Designing a minibinder against an FkbM family methyltransferase

The target is an FkbM family methyltransferase from Bacteroidaceae.

Target sequence: MEKIEKCYRVLTMEQDLRSPHHYLDSIEEVKGKTFVDVGSAEGFTSLEVIEKASHIYLFEQDTLWIEALNATFEPWKDKVSIIPKYVSNNNSEQEITLDTFFQDKDKKQLFIKMDIEGAERYALQGSKNLFENCNLQFAICTYHGNDNIVVPNILREYGCKFTEQFGFFRHQLRSVVARGSSKSL

Starting binder sequence: MATRKEKRNERIFALMAPLIARMIKRNHPELSEEEKVEKFRELYEELKERVEAGDNEVLLEIHRAA

Predicted structure:
């Protein structure tokens, strides 16, 4: 009883558009775009936008999560690609940069969501070409570690236009999500 | 210790729970908060039962309703 009630309350709080933790104001923001879900352990945002996006790339390395994602997204299997790699600043058997991943793919209109628990800086480092030279929008978590400083600095270096959503933590304002677009968009 | 299938299913439930919460908020605004919690519990338990029985149609049903 208490566990279920807490679950419901947390979920409804996170879905409130006044919450600093939201990644989208409307699913229309993704209409006709390629949605890139980096750190997709939850996958909820991809479920929200699946009917609007032209395609979804979900990056997840955990095999149990991959099994759950495959089962959940099966009705949309022609629109969803689950990539069993960790997005970073490096290319290896286990890791890939988004710049490398999109070399041979349609990148005309991207929407990139990043929530990888403090590793957003490495994913951004591996995405320099996309952020500087392609039309993209983004929603990037700044909540973890010192990402409230590091992530916005990288975005400024890439020439991005963005705003930050702030929340109260221990009576201080802290950046939680940075949302914006590439320079060329 | 939970089985691999049970662990996988818990992840499916975690993915779908936010959609159940949204569906209640959108489709049952007349319910009190206590009634909404009970409705959430009922739908969450239905999700569990059907997925555990191999009936994945419940996933699409929840998505459509949300």
């Amino acid at each position: 009883m208490e566990k279920i009630e807490k679950c419901y309350r947390v979920l409804t709080m996170e879905q409130d558009l006044r919450s600093p933790h939201h990644y989208l104001d409307s699913i229309e923001e993704v209409k006709g775009k390629t949605f890139v879900d980096v750190g997709s352990a939850e996958g909820f945002t991809s479920l929200e936008v699946i009917e609007k996006a032209s395609h979804i790339y979900l990056f997840e390395q955990d095999t149990l999560w991959i099994e759950a994602l495959n089962a959940t997204f099966e009705p949309w299997k022609d629109k969803v690609s689950i990539i069993p790699k960790y997005v970073s600043n490096n290319n290896s058997e286990q890791e890939i940069t988004l710049d490398t991943f999109f070399q041979d793919k349609d990148k005309k209109q991207l929407f990139i969501k990043m929530d990888i628990e403090g590793a957003e800086r490495y994913a951004l480092q591996g995405s320099k070409n996309l952020f500087e030279n392609c039309n993209l929008q983004f929603a990037i978590c700044t909540y973890h570690g010192n990402d409230n400083i590091v992530v916005p600095n990288i975005l400024r270096e890439y020439g991005c236009k963005f705003t930050e959503q702030f929340g109260f933590f221990r009576h201080q304002l802290r950046s939680v999500v940075a949302r914006g677009s590439s320079k060329s968009l | 210790m939970a089985t691999r299938k049970e662990k996988r299913n818990e992840r499916i439930f975690a993915l779908m729970a936010p959609l159940i919460a949204r569906m209640i908020k959108r489709n049952h605004p007349e319910l009190s908060e206590e009634e909404k919690v009970e409705k959430f519990r009922e739908l969450y338990e239905e999700l569990k039962e059907r997925v555990e029985a191999g009936d994945n149609e419940v996933l699409l049903e929840i998505h459509r309703a949300a």

All structures and outcomes here are computed predictions, and none has been tested by experiment.

Round 1 swaps Lys36 to Val in the binder's second helix, where the lysine lies against target Tyr8. The swap is predicted to be very damaging, and the starting design remains the running best. The model cannot place the variant reliably. Valine may be too short to cover the tyrosine, and it suits helices less well.

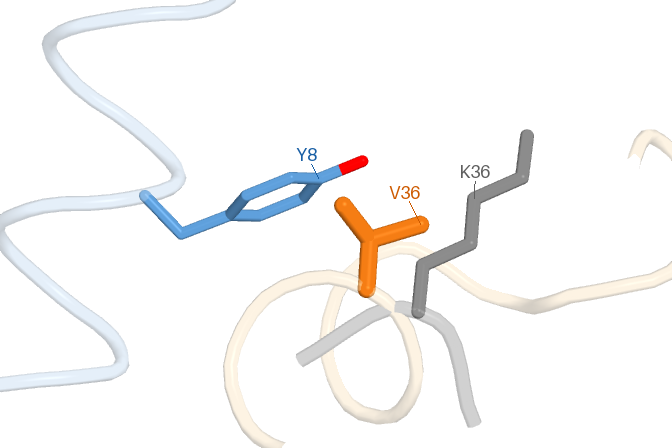
Lys36 to Val near target Tyr8, overlaid on the earlier pose, with the old side chain gray, the new one orange and the target's residue blue. Here and below, any dashes link polar atoms that lie close in one sampled model; only those that persist from model to model count as bonds in the text.

Round 2 swaps Lys25 to Arg in the first helix, where the lysine has no lasting target contact. This is computed to be favorable, and Arg25 joins the running best. It rests against target Thr12 and Gln15 and hydrogen bonds to the latter, probably helped by arginine's longer reach and several donor groups.

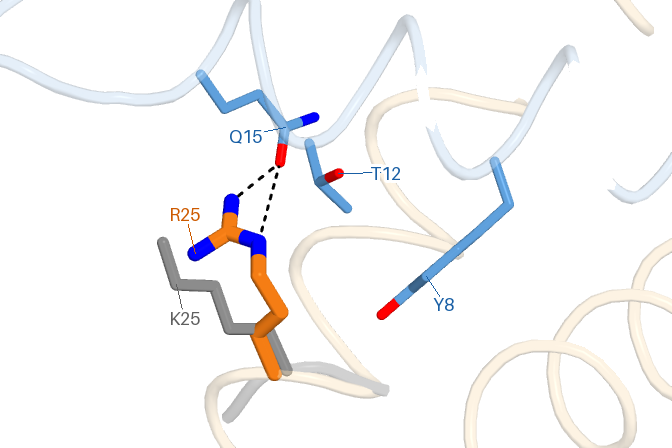
Lys25 to Arg, with target Tyr8, Thr12 and Gln15.

Round 3 swaps Arg22 to His in the first helix, replacing the salt bridge partner of target Glu48. By the model, this variant is far less likely to bind, and it is dropped. His22 touches target Leu47 and hydrogen bonds to Glu48, but the binder shifts and its Arg4 loses hold of target Thr63, Leu64 and Glu67. Shorter and mostly neutral, histidine is probably a poor substitute in a charge pair.

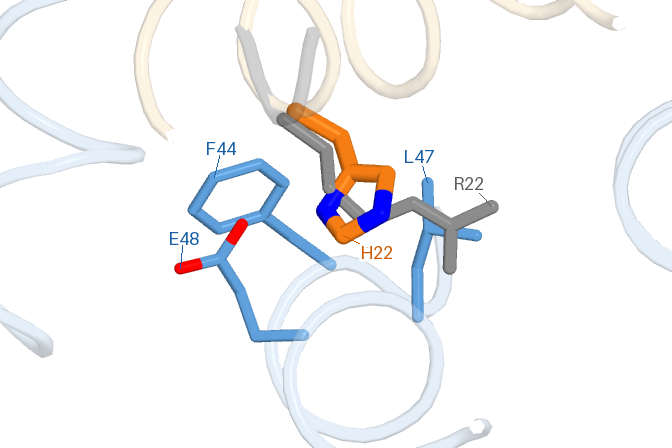
Arg22 to His, overlaid in the new pose, with target Phe44, Leu47 and Glu48.

Round 4 combines Leu15 to Gly with His63 to Arg. The first-helix leucine nestles among target Glu42, Gly43, Trp65, Leu69 and Thr72, while the third-helix histidine touches target Leu47, Ile50 and Trp76 and hydrogen bonds to the Leu47 backbone. The pair underperforms badly in silico and is discarded. In a shifted pose, Gly15 makes a backbone hydrogen bond with target Thr72, and Arg63 reaches target Pro75 and the Ala71 backbone. Glycine probably leaves a nonpolar patch unfilled, though either swap could be responsible.

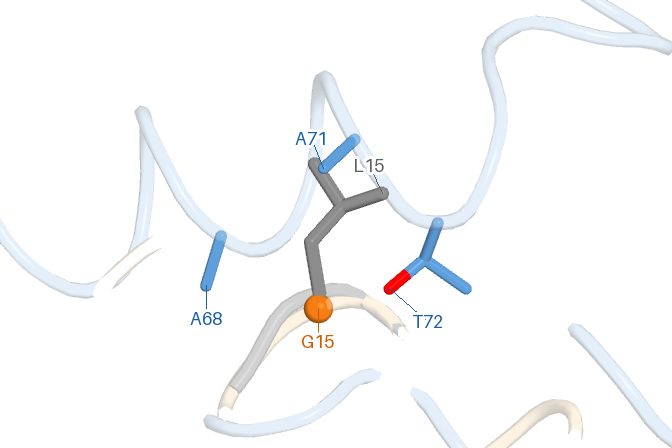
Leu15 to Gly, overlaid in the new pose, with target Ala68, Ala71 and Thr72.

Round 5 swaps Asn56 to Phe and Leu59 to Phe in the third helix. The asparagine has no consistent partner, and the leucine only grazes target Ala71 and Thr72. Together the swaps are predicted to boost binding, and both are kept. Phe56 meets target Ala71 and Glu74, while Phe59 covers Ala71, Thr72, Pro75 and Trp76. The rings plausibly bury surface that the smaller residues leave open.

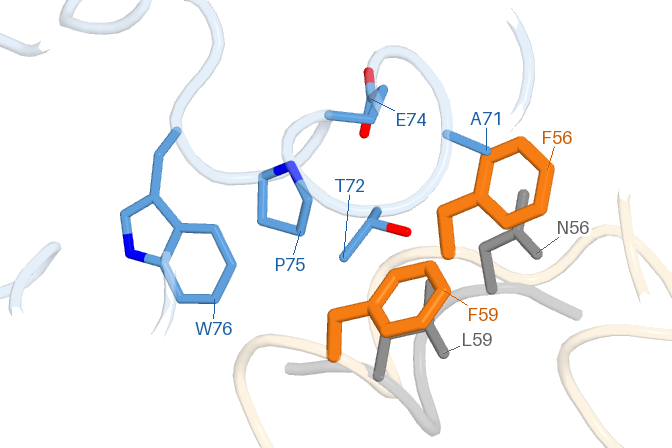
Asn56 to Phe and Leu59 to Phe, with target Ala71, Thr72, Glu74, Pro75 and Trp76.

Round 6 pairs Phe40 to Pro with Phe59 to Ile. Phe40, in the second helix, sits against target Ile4, Cys7, Tyr8 and Leu11, and Phe59 covers the patch just described. The result is computed to be strongly unfavorable, so both rings stay. The binder moves, Pro40 finds no stable contact, and Ile59 retains only target Thr72 and Trp76. Both swaps shed nonpolar contact, and proline may also distort its helix.

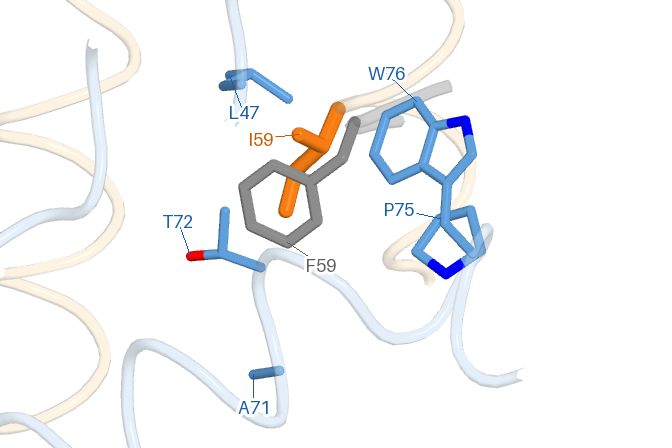
Phe59 to Ile, with target Leu47, Ala71, Thr72, Pro75 and Trp76.

Round 7 swaps Glu57 to Met and Leu60 to Ile in the third helix. The glutamate lies near the like charge of target Glu74, and the leucine touches target Pro75 and Trp76. Predicted binding diminishes sharply, and neither swap is kept. No dependable pose emerges to explain why. Any relief of repulsion is apparently outweighed, perhaps by isoleucine's branching close to the backbone.

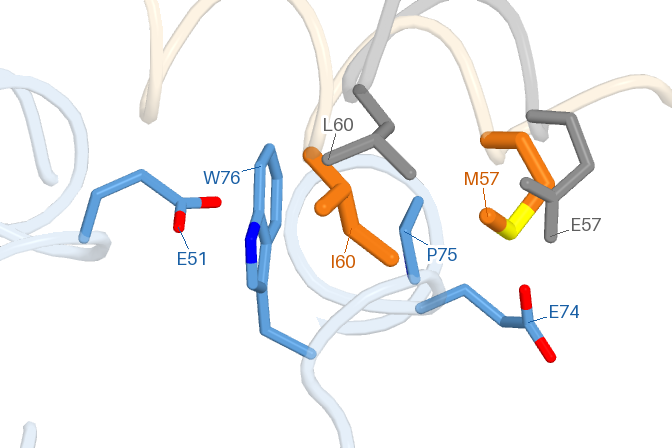
Glu57 to Met and Leu60 to Ile, overlaid on the earlier pose, with target Glu51, Glu74, Pro75 and Trp76.

Round 8 brings Arg4 to Tyr and Phe59 to His. In the first helix, Arg4 touches target Leu64, hydrogen bonds to Thr63 and forms a salt bridge with Glu67; Phe59 occupies its patch beside target Trp76. The variant greatly underperforms the running best in silico and is set aside. Tyr4 keeps target Leu64 and hydrogen bonds to Glu67, while His59 touches target Thr72 and Trp76 and bonds to the Thr72 backbone. These hydrogen bonds seemingly cannot repay the lost salt bridge and nonpolar coverage.

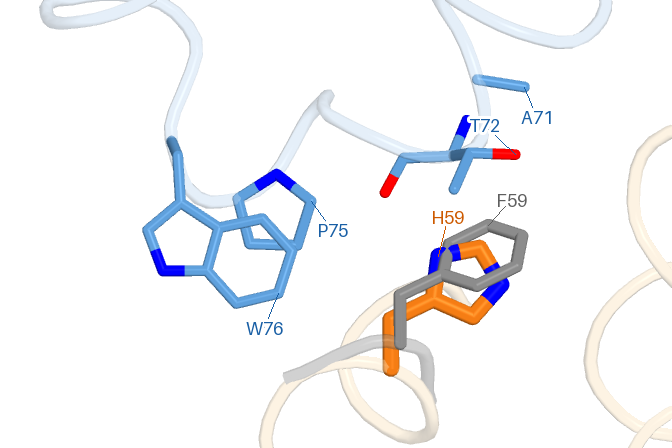
Phe59 to His, with target Ala71, Thr72, Pro75 and Trp76.

Round 9 swaps Pro18 to Met and Val37 to Met. The first-helix proline touches target Leu11 and Phe44 and makes a backbone hydrogen bond with Gln15; the second-helix valine touches target Glu5 and Tyr8. The combination is predicted to be severely damaging and is dropped. Both methionines preserve those contacts, and Met18 adds target Glu42, so the local contacts offer little explanation. Extra bulk may disturb neighbors, since binder Leu19 and Arg22 lose touch with target Glu48 and Phe44, respectively.

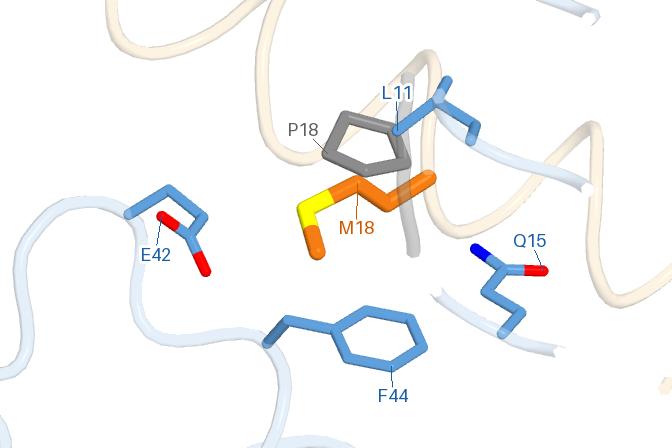
Pro18 to Met, with target Leu11, Gln15, Glu42 and Phe44.

Round 10 swaps Arg22 to Glu and Glu33 to Asp. Arg22 leans on target Phe44 and pairs with Glu48, while Glu33, in the second helix, brushes target Tyr8. Binding is much less likely, by the model, and the running best stands. Glu22 and Asp33 only skim target Gln15 and Arg9, respectively. The charge reversal near target Glu48 is the likelier cause, although it is not tested alone.

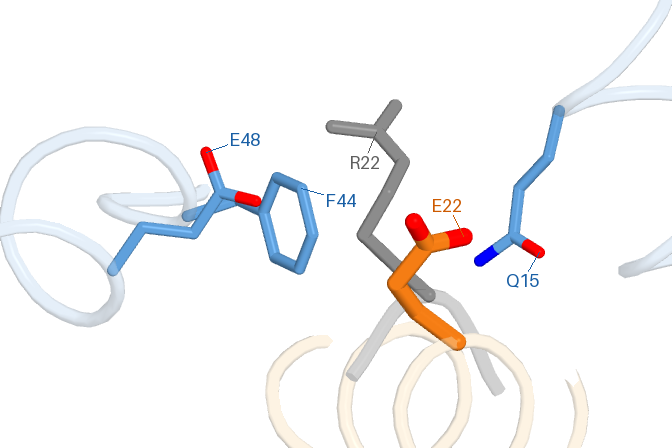
Arg22 to Glu, with target Gln15, Phe44 and Glu48.

Round 11 swaps Leu19 to Phe and Arg22 to Lys in the first helix. Leu19 touches target Phe44, Leu47 and Glu48, beside the salt bridge made by Arg22. The pair is predicted to be advantageous and enters the running best. Phe19 keeps the same partners, and Lys22 preserves the salt bridge while lying along target Phe44 and Glu48. The ring may fill the site more fully while lysine supplies the charge, but the credit cannot be divided.

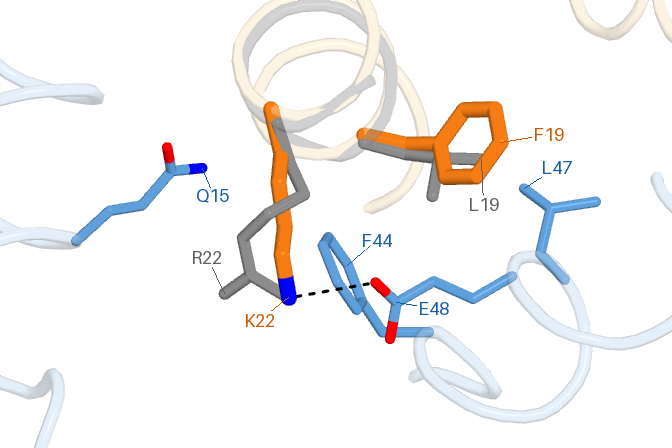
Leu19 to Phe and Arg22 to Lys, with target Gln15, Phe44, Leu47 and Glu48.

Round 12 swaps Arg11 to Glu and Arg26 to Lys, also in the first helix. Arg11 rests on target Leu64 and Trp65, whereas Arg26 scarcely reaches target Ile27 and Glu48. This is computed to be highly unfavorable, and both arginines stay. The variant's placement is uncertain, but Glu11 might be repelled by nearby target acids such as Asp62.

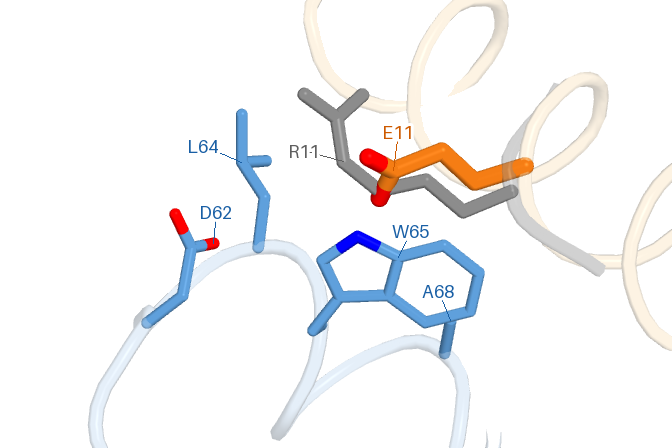
Arg11 to Glu, overlaid on the earlier pose, with target Asp62, Leu64, Trp65 and Ala68.

Round 13 makes Arg26 to Lys alone, at that glancing contact with target Ile27 and Glu48. It is predicted to be tolerated, with no clear gain, so the running best keeps Arg26. Lys26 has no regular target partner. The position appears peripheral, which points to Arg11 to Glu as the main problem in round 12.

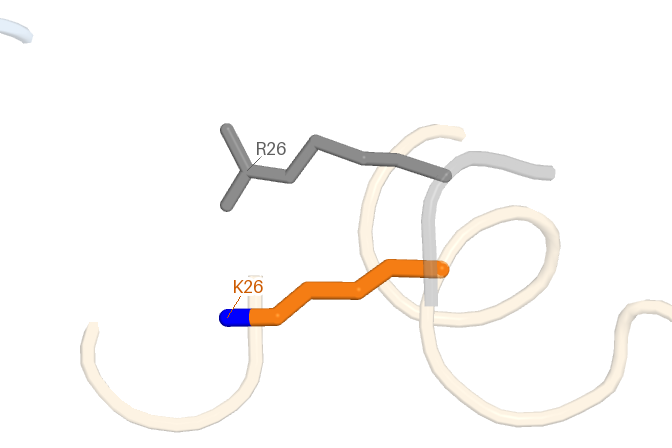
Arg26 to Lys, overlaid in the new pose, with no target residue near enough to draw.

Round 14 swaps Ala17 to Leu and Leu60 to Arg. The first-helix alanine grazes target Leu11, and Leu60 rests on target Pro75 and Trp76. The variant is about as likely to bind, by the model, and is not adopted. Leu17 only brushes target Cys7 and Leu11, while Arg60 keeps both partners and hydrogen bonds to the target's Pro75 backbone. Arginine's hydrocarbon stem can probably stand in for leucine.

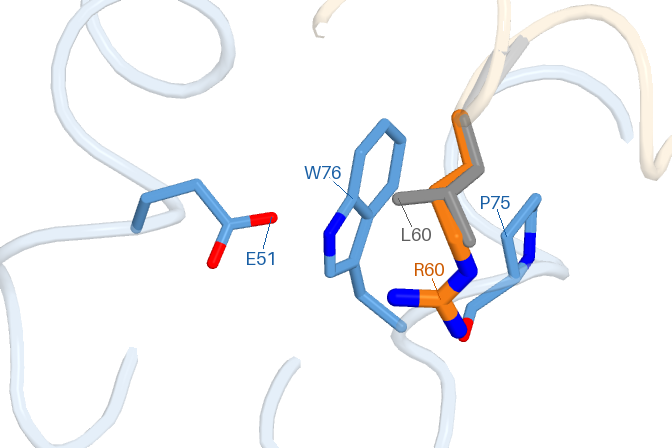
Leu60 to Arg, with target Glu51, Pro75 and Trp76.

Round 15 combines Leu15 to Glu with Phe59 to His. Leu15 now touches target Glu42, Phe44, Leu47 and Thr72, and Phe59 still covers target Ala71, Thr72, Pro75 and Trp76. The swaps are predicted to diminish binding greatly and are rejected. With no reliable pose, the cause is conjecture: both make nonpolar contacts polar, and Glu15 would face the like charge of target Glu42.

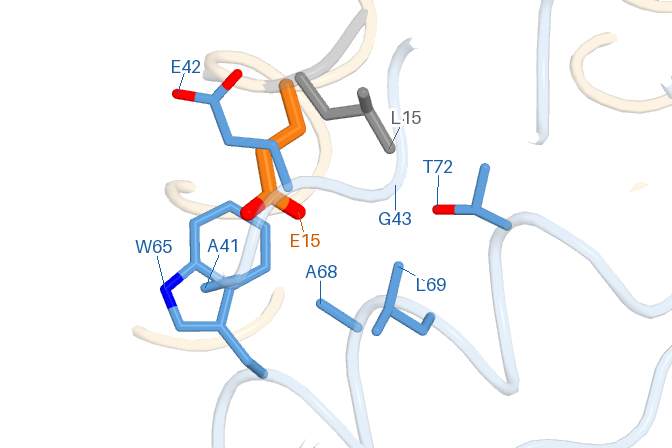
Leu15 to Glu, overlaid on the earlier pose, with target residues including Glu42, Trp65, Leu69 and Thr72.

Round 16 makes Phe59 to Ile alone, on that same patch beside target Trp76. In silico it underperforms by a wide margin, and Phe59 stays. Ile59 barely reaches target Thr72, and binder Phe56 loses contact with target Glu74. Being nonpolar is apparently insufficient here without the ring's breadth. The loss in round 6 therefore cannot simply be blamed on proline.

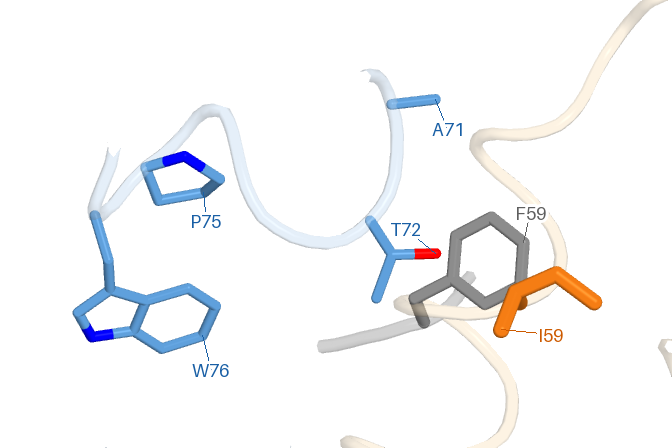
Phe59 to Ile, with target Ala71, Thr72, Pro75 and Trp76.

Round 17 swaps Phe56 to Arg, where the ring touches target Ala71 and Glu74. The swap is computed to be roughly neutral, so Phe56 remains. Arg56 keeps both contacts and adds a salt bridge with target Glu74, suggesting that a long charged side chain serves about as well as a ring.

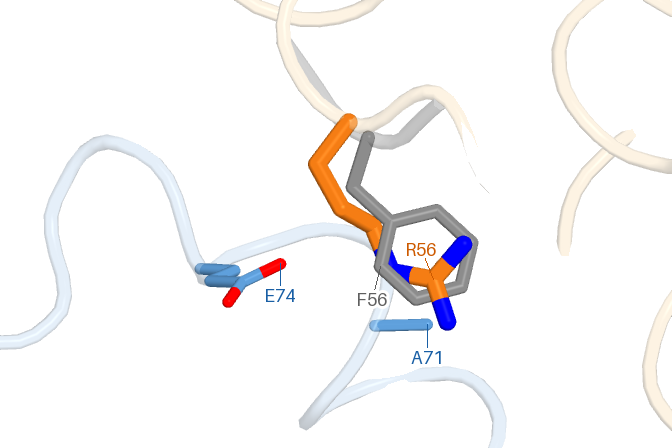
Phe56 to Arg, with target Ala71 and Glu74.

The overall best is the design from round 11, carrying Leu19 to Phe, Arg22 to Lys, Lys25 to Arg, Asn56 to Phe and Leu59 to Phe. It far outperforms the start in silico, and its interface is predicted with confidence.

Final binder sequence: MATRKEKRNERIFALMAPFIAKMIRRNHPELSEEEKVEKFRELYEELKERVEAGDFEVFLEIHRAA

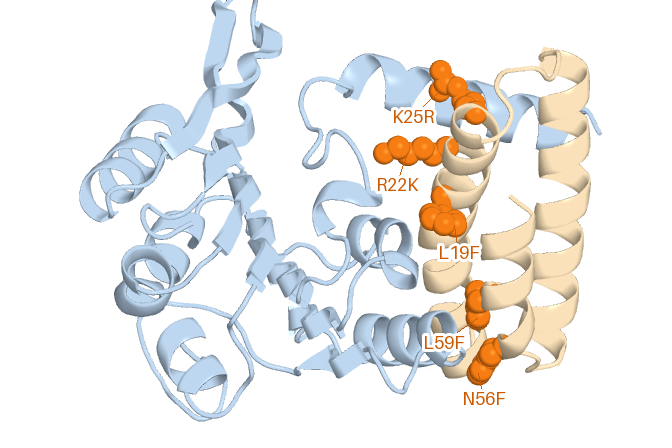
The final complex, with the target pale blue, the binder pale orange and the side chains changed from the start as orange spheres.

The predictions favor a first helix with a nonpolar center and positive flanks. Binder Leu15, Pro18 and Phe19 gather around target Phe44. On one side, lysine or arginine at binder position 22 pairs with target Glu48, and binder Arg25 reaches target Thr12 and Asp16. On the other, binder Arg4 pairs with target Glu67, and binder Arg11 covers target Leu64 and Trp65. In the second helix, Lys36 and Phe40 lie against target Tyr8. In the third, the model favors phenylalanine at position 59 against target Pro75 and Trp76, supported by binder Leu60 and His63, while positions 56 and 60 also accept arginine.

The clearest binder swaps to avoid, each predicted to be very damaging alone, are Lys36 to Val, Arg22 to His and Phe59 to Ile. Paired swaps also caution, less firmly, against acids at positions 11, 15 and 22, glycine or proline in place of large contacting side chains, and added bulk at positions 18 and 37.